The target is a ChlI/MoxR AAA lid domain-containing protein from Bacteroidota, possibly a single domain of it: MNDLTIEEEQRILRANMSVDGLPTPTAVVTKKQILEARNLVREIYLDEKVEKYIIDLVFATRSPENVGLGHLTELISFGASPRASIGLGLAAKAHAFMDHRGYVTPEDVRAVAMDVMRHRVGLTFEAEAENITQEQIVTEIMDSVIVP

The starting design is a 93-residue minibinder: SDEDEREEIIFAILALLAQLLELVELYEDGDEDDKEEIYSVIEKVMEKLKELPGDVVVVVSPGDGEPFKISNKMTPDEVLKELIEFFKDDDDD

Here is the predicted structure of the unmutated complex.
Amino acid sequence: MNDLTIEEEQRILRANMSVDGLPTPTAVVTKKQILEARNLVREIYLDEKVEKYIIDLVFATRSPENVGLGHLTELISFGASPRASIGLGLAAKAHAFMDHRGYVTPEDVRAVAMDVMRHRVGLTFEAEAENITQEQIVTEIMDSVIVP
Amino acid sequence: SDEDEREEIIFAILALLAQLLELVELYEDGDEDDKEEIYSVIEKVMEKLKELPGDVVVVVSPGDGEPFKISNKMTPDEVLKELIEFFKDDDDD
């Protein structure tokens, strides 16, 4: 950071002066930074075993009997679609990026799974009558699917 | 330090905005599950904004003049529209 020109100092001064007494908004990110972050997130490594874990979580919402949760079959009206797998992968990569890592771990997937999956699982009338929530169903699935 | 904390918050905001761009690119009009996922990430951005002084995230294009704003006073639909408009010209090619 070198010396500023007179015009740059004037611009900074004006940006920090309030005409109405209201705070002036502060730029915290740029469009270039967002686009660069997008590219970096896309390049975050998703290992085959973690990818399979993502797929297994989503498939369990459709076929819970395959993970020993056959009792959920009467509670789930519809499971999460393949779009949930894409969303989970993206969310896990963003989570890894926040932690300054270039690769996804199973813990990244677990950290974001509830947020991605809860609204993609449909409840039956039986589940609602028993006060069972999507969160409870997703929790059971996360506890039963093997973590790599 | 306070400066390190602020940088980590901004880094998290960048990650969430990067995620949002990917989700918006994949978004199909009328898909409620896609919309709910986008809203969930927007809410995370707004929570991170509360951790910064001033409570406003401003995205600025260098040399373009007026800053583009995202704040916790906006609805999720307003934020989504502003984000699409702000990045619209980059996808013309």
């Amino acid at each position: 950071m070198n010396d500023l020109t007179i015009e740059e100092e004037q611009r900074i001064l004006r940006a920090n002066m309030s005409v109405d007494g209201l705070p002036t908004p502060t730029a915290v990110v740029t469009k270039k930074q967002i686009l660069e972050a997008r590219n970096l997130v896309r390049e975050i490594y998703l290992d085959e075993k973690v990818e399979k874990y993502i797929i297994d979580l989503v498939f369990a919402t459709r076929s819970p009997e395959n993970v020993g949760l056959g009792h959920l079959t009467e509670l789930i009206s519809f499971g999460a679609s393949p779009r949930a797998s894409i969303g989970l992968g993206l969310a896990a990569k963003a989570h890894a990026f926040m932690d300054h890592r270039g690769y996804v771990t199973p813990e990244d997937v677990r950290a974001v799974a509830m947020d991605v999956m809860r609204h993609r699982v449909g409840l039956t009338f039986e589940a609602e009558a028993e006060n069972i929530t999507q969160e409870q169903i997703v929790t059971e699935i996360m506890d039963s699917v093997i973590v790599p | 330090s306070d400066e390190d904390e602020r940088e980590e918050i901004i880094f998290a905001i960048l990650a969430l905005l990067a995620q949002l761009l990917e989700l918006v690119e994949l978004y199909e009009d009328g898909d409620e599950d896609d919309k709910e996922e986008i809203y969930s990430v927007i809410e995370k951005v707004m929570e991170k904004l509360k951790e910064l002084p001033g409570d406003v995230v401003v995205v600025v294009s260098p040399g373009d003049g007026e800053p583009f704003k995202i704040s916790n006073k906006m609805t999720p639909d307003e934020v989504l529209k502003e984000l699409i408009e702000f990045f619209k010209d980059d996808d013309d090619d």

The site combines a nonpolar helical surface (Ile34, Leu90, Ala94, Phe97, Met98), a short strand around Val29, and a group of arginines (Arg38, Arg42, Arg83, Arg120). The binder lays helix 1 across the nonpolar surface, pairs its first strand with the target's, and brings helix 2 up to Arg120. All structures here are modelled, and every verdict on binding comes from a predicted rating of the interface, not a measurement. Throughout, substituted residues belong to the binder and their contact partners to the target.

The first variant is E22D+K44R. Glu22 forms salt bridges with Arg38 and Arg42 and touches Leu90, while Lys44 pairs with Asp115. The variant ranks better than the start and becomes the current lead. The shorter Asp22 keeps only the Arg42 bridge, and Arg44 grazes Asp115, so neither obviously explains the gain. It may come from the binder's Tyr27, which now lies against Arg83 and hydrogen-bonds to Arg120.

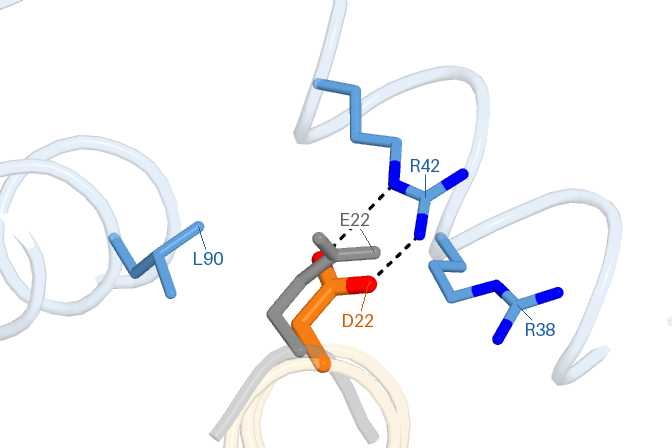
E22D beside Arg38, Arg42 and Leu90, with the old side chain gray, the new one orange and target residues blue. Dashes in these pictures mark polar contacts in a single prediction; the description keeps to bonds found in a majority of the models.

I10V+V58L alters Ile10, which touches Ala27, and Val58, which meets Pro25 and makes backbone hydrogen bonds to Ala27 and Val29. The ranking is essentially unchanged, and the lead stays. Leu58 rests on Ala27 and Val29, Val10 only brushes them, and the binder's residues 57 and 59 take up backbone bonds. The strand pairing seems able to rearrange at little cost.

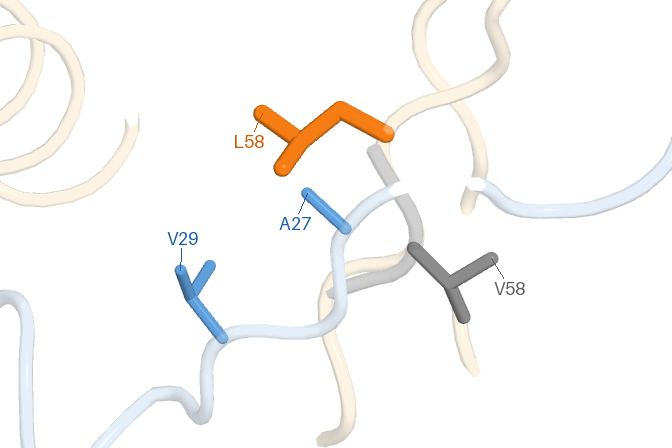
V58L near Ala27 and Val29, with the old binder overlaid on the new pose.

In L26M+P53L, the original leucine contacts Ile86, and the proline sits on Thr26 with a backbone hydrogen bond. This variant scores far below the lead. Met26 reaches Ile86 and Leu90, but Leu53 has no stable partner, the pose shifts, and the binder's Tyr27 loses both arginines. Removing a rigid loop proline may contribute, though the two effects cannot be separated.

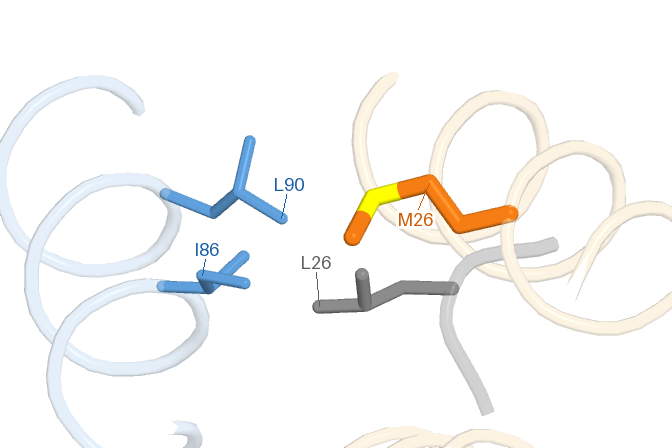
L26M with Ile86 and Leu90.

Y27A+S61T replaces the tyrosine that engages Arg83 and Arg120, along with a serine that just reaches Lys31. The pair is computed to be unfavorable. Ala27 scarcely meets Arg83, Thr61 makes no lasting contact, and a new salt bridge from the binder's Glu28 to Arg83 does not compensate. Tyrosine probably suits this spot because it offers arginines both a flat ring and a hydroxyl.

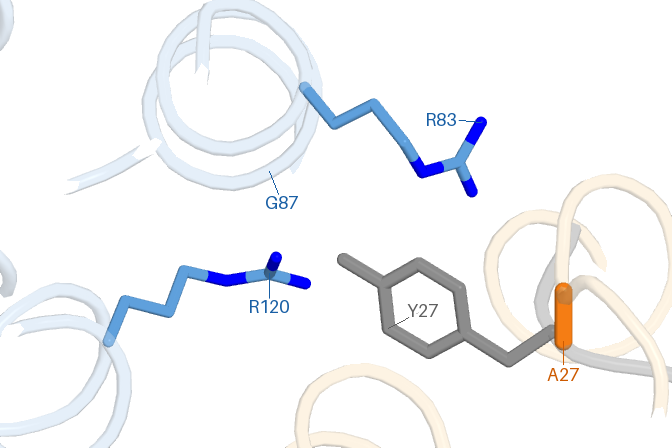
Y27A facing Arg83, Gly87 and Arg120.

A18R+G63I involves Ala18, which nestles against Ala37 and Arg38, and Gly63, whose backbone bonds to Arg11. It ranks far worse than the lead. Arg18 adds contact with Val41 but brings its positive charge close to Arg38, and Ile63 loses the loop's bond. Charge repulsion is a plausible cause, with the loop change a possible contributor.

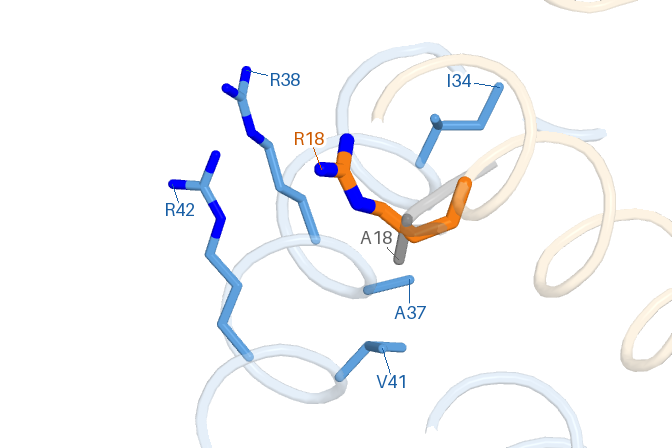
A18R among Ile34, Ala37, Arg38, Val41 and Arg42.

Next comes L14I+D22E+V56M+V60I. Leu14 lies on Val29, Gln33 and Ile34; Asp22 pairs with Arg42; Val56 touches Pro25; and Val60 meets Thr30 while bonding to the backbone of Val29 and Lys31. The combination scores above the lead and replaces it. Ile14 keeps the same partners, Glu22 again bridges both Arg38 and Arg42, Met56 spreads over Pro25, Thr26 and Ala27, and Ile60 reaches Ile34. The binder's Gln19 and Leu23 also settle on Leu90. Broader nonpolar packing may be the reason, but no single substitution can take the credit.

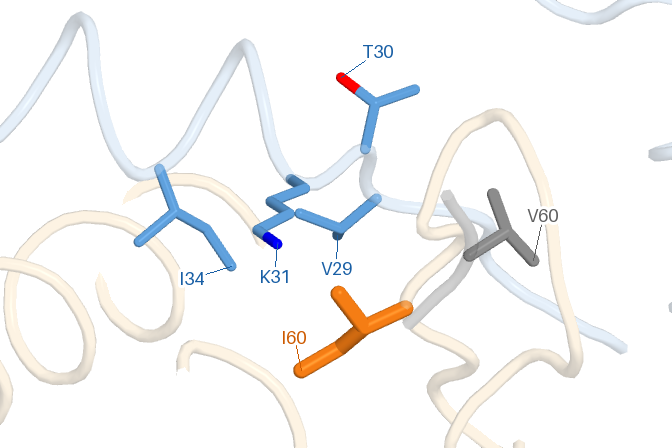
V60I beside Val29, Thr30, Lys31 and Ile34, with the old binder overlaid on the new pose.

Y27R+D34Y+E36Y+E37P changes Tyr27, the partner of Arg83 and Arg120, and three acids: Asp34 bridges those same arginines, Glu36 touches His119, and Glu37 meets Val116 and pairs with Arg120. The set is expected to reduce affinity. Tyr36 stays on His119, but Arg27 finds no partner, and Tyr34 and Pro37 make only glancing contacts. Stripping negative charge from beside the arginines likely hurts, and proline may also distort helix 2.

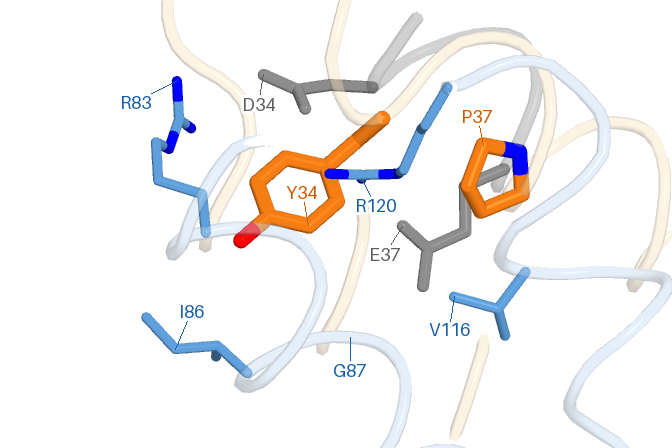
D34Y+E37P near Arg83, Ile86, Gly87, Val116 and Arg120.

E22D+S61D+G63P+K69V shortens the acid spanning Arg38 and Arg42. It also replaces Ser61, bonded to Glu8, Val29 and Lys31; Gly63, bonded to Glu8; and Lys69, bonded to the backbone of Ala15. The variant scores level with the lead and is not kept. Asp22 retains the Arg42 bridge, Asp61 gains one with Lys31, Pro63 touches Met1, and Val69 skims Asn16. Gains and losses may cancel, and either acid appears workable at position 22.

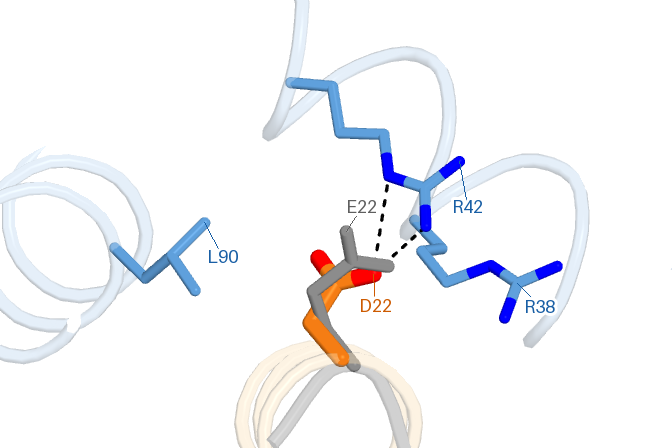
E22D with Arg38, Arg42 and Leu90.

In E36P+E37R+R44K+M56E, the outgoing residues are Glu36 on His119, Glu37 paired with Arg120, Arg44 loosely near Met98 and Asp115, and Met56 covering Pro25 to Ala27. The result falls far below the lead. Pro36 loses contact, Arg37 abuts Arg120, Lys44 approaches the like-charged Arg118, and Glu56 keeps only a backbone bond to Ala27. Repulsion, a proline within the helix and lost packing could all contribute.

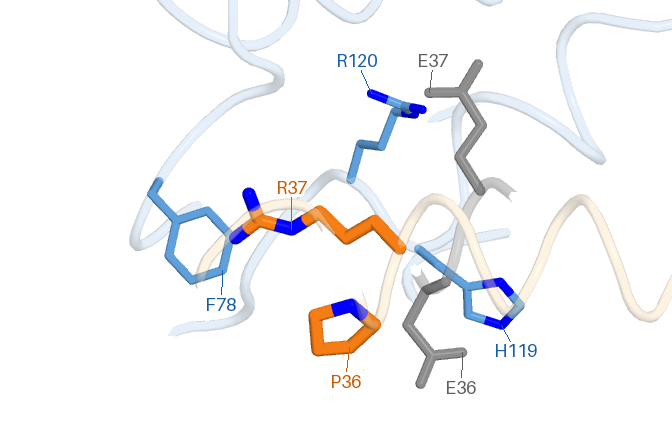
E37R+E36P near Phe78, His119 and Arg120, with the old binder overlaid on the new pose.

L23Y+E37Y+V58M+K69F puts larger side chains in place of Leu23 on Leu90, Glu37 at Arg120, Val58 lightly against Ala27 and Val29, and Lys69 at Ala15. It ranks worse. Tyr23 hydrogen-bonds to the Gly87 backbone, Tyr37 rests on Asp115 and Val116, Met58 meets Val29, and Phe69 has no steady partner. The Arg120 bridge from position 37 is gone, and the binder's Gln19 leaves Leu90 and Ala91, losses that the added bulk apparently cannot repay.

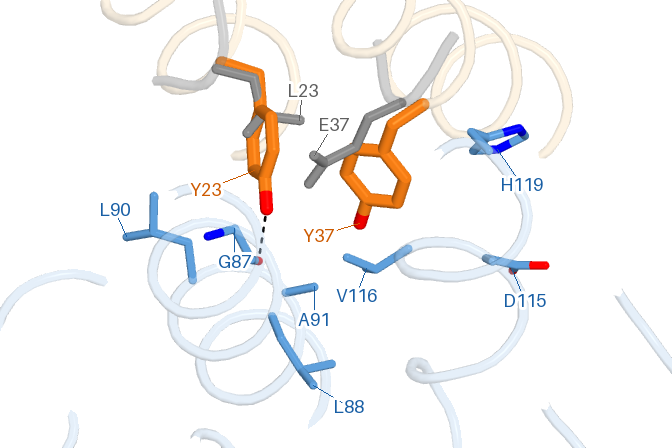
E37Y+L23Y with Gly87, Leu90, Ala91, Asp115, Val116 and His119.

I14G+Q19E+Y27R+K69L removes Ile14 from Val29, Gln33 and Ile34, and Gln19 from Leu90, Ala91 and Ala94, along with Tyr27 from its arginines and Lys69 from Ala15. The computed effect is strongly unfavorable. Gly14 and Arg27 hardly touch the target, Leu69 makes no stable contact, and Glu19 keeps the old neighbors. Glycine probably leaves a gap and loosens the helix, while glutamate places a charge on a nonpolar patch.

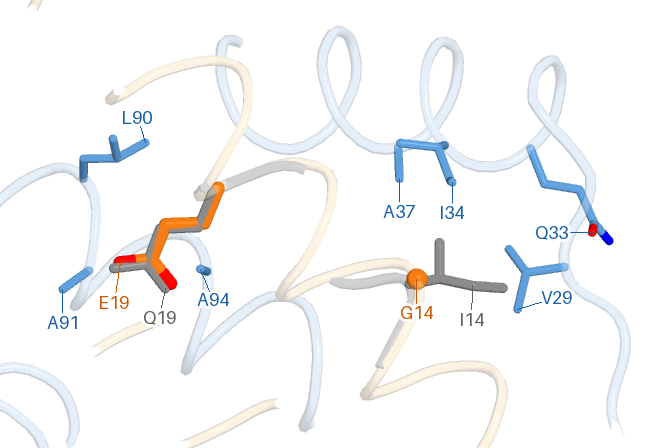
Q19E+I14G with Val29, Gln33, Ile34, Ala37, Leu90, Ala91 and Ala94.

Y27M+D64E+E66D+F87P exchanges two loop acids that skim Arg11, and two aromatics: Tyr27 at Arg83 and Arg120, and Phe87 on Lys31, Ile34 and Leu35. The variant scores below the lead. The acids behave as before, whereas Met27 only brushes Arg83 and Pro87 only Lys31. The missing rings are the likelier cause, and methionine's nonpolar bulk seems a poor stand-in for tyrosine.

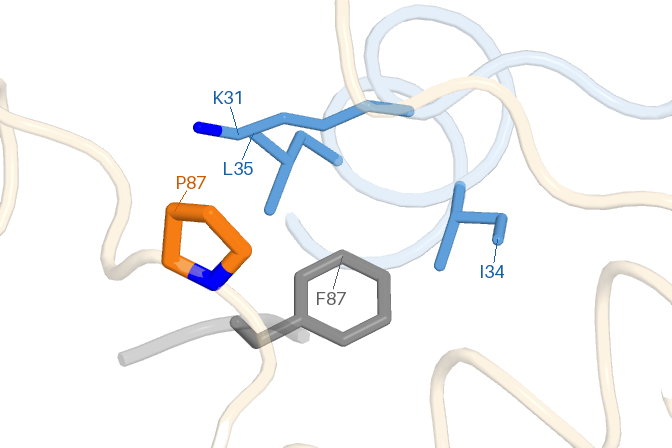
F87P beside Lys31, Ile34 and Leu35.

Q19L+E22D+E47K+K69T acts on Gln19 over Leu90, Ala91 and Ala94, Glu22 at Arg38 and Arg42, Glu47 with no regular partner, and Lys69 at Ala15. A large reduction in affinity is predicted. Leu19 keeps its three neighbors and Asp22 both bridges, while Lys47 and Thr69 make no steady contact. These contacts explain little, although the binder's Ile14, Leu23 and Tyr27 each lose some packing.

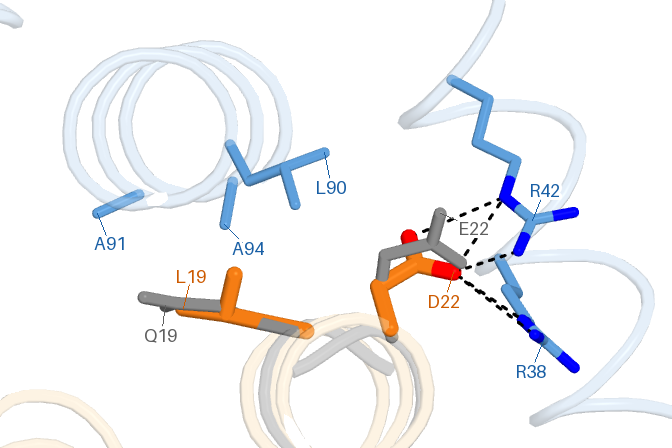
E22D+Q19L with Arg38, Arg42, Leu90, Ala91 and Ala94.

A12K+V41F changes Ala12, which touches Met98, and Val41, which has no stable target contact. The computed effect is neutral, leaving the lead in place. Lys12 still lies on Met98, perhaps through the nonpolar stem of its side chain, and Phe41 stays out of the interface.

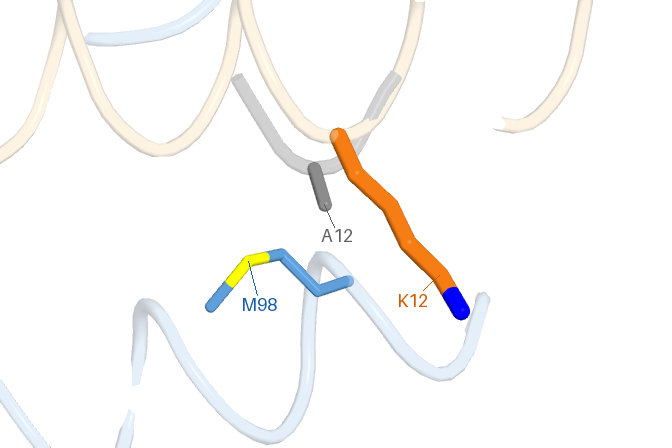
A12K next to Met98.

D33E+E36Q modifies Asp33, which rests against Arg120, and Glu36, which rests against His119. It ranks better and becomes the current lead. Glu33 now forms a salt bridge with Arg120, while Gln36 preserves the histidine contact. The extra methylene probably brings the carboxylate within reach, though neither substitution is tried alone.

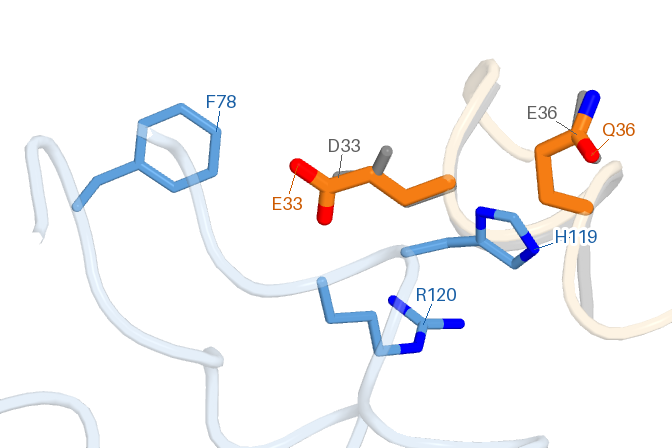
D33E+E36Q near Phe78, His119 and Arg120.

L16F+L17K+L21E+E22K alters the leucines that contact Met98, Ile34 and Arg38, respectively, and the glutamate bridging Arg38 and Arg42. It scores far below the lead. No reliable pose emerges, so new contacts cannot be assigned. Charging two packing positions and turning a lysine toward the arginines would plausibly disrupt the docking of helix 1.

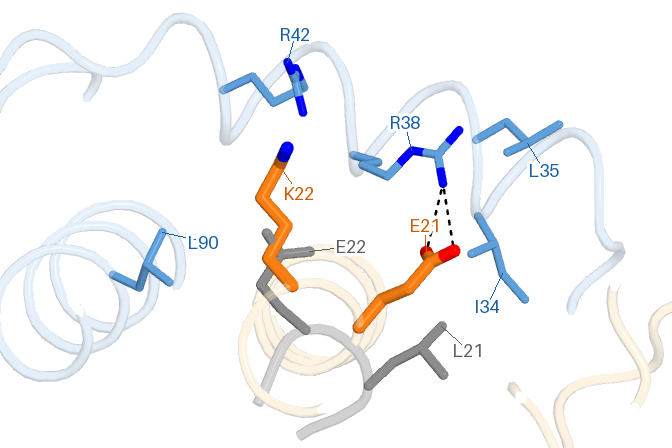
E22K+L21E with Ile34, Leu35, Arg38, Arg42 and Leu90.

A12K+S61P replaces Ala12 on Met98 and Ser61, now lightly touching Arg11 and Lys31. The pair is computed to be unfavorable. Lys12 only grazes Met98, Pro61 makes a backbone bond to Arg11, and the binder's Ile10, Ile14 and Gln19 each lose a contact. Because A12K appears in a neutral variant earlier, suspicion falls on the proline, which may constrain the backbone just after the paired strand.

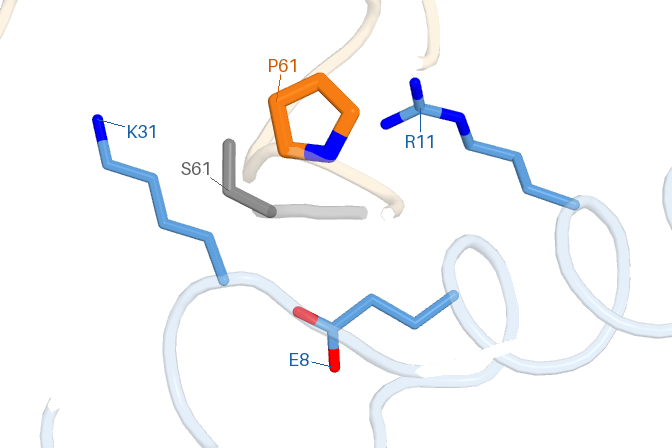
S61P near Glu8, Arg11 and Lys31.

The best design overall is the lead established by D33E+E36Q: SDEDEREEIIFAIIALLAQLLELVELYEDGDEEDKQEIYSVIERVMEKLKELPGDMVVVISPGDGEPFKISNKMTPDEVLKELIEFFKDDDDD

It carries L14I+D33E+E36Q+K44R+V56M+V60I, with position 22 back at glutamate. It ranks far better than the start, and its interface is predicted with confidence.

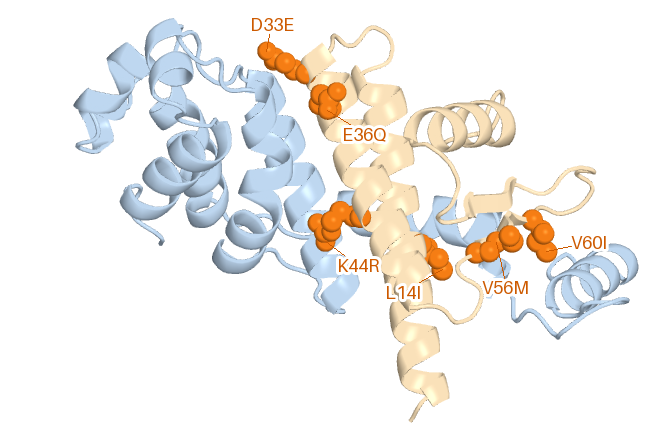
The final complex, with the target pale blue, the binder pale orange and side chains that differ from the start as orange spheres.

For this target, the predictions favor a binder with a largely nonpolar helix face: Phe11 and Ala15 on the target's Phe97 and Met98, aliphatic residues at 14 and 17 on Ile34, and a small residue at 18. Gln19 and Leu23 cover the target's Leu90, and Phe87 adds a ring over Ile34 and Leu35. Binder residues 56 to 60 are best kept nonpolar and able to pair with the strand around the target's Val29.

The target's arginines call for acids, at binder positions 22 and 25 for Arg38 and Arg42, and at 33, 34 and 37 for Arg120, with 34 also serving Arg83. Tyr27 belongs with them, since every variant lacking it ranks worse, though always with other changes. The predictions disfavor variants that aim positive charges at these arginines, put glycine or charge into the nonpolar face, or insert proline into the contacting helices.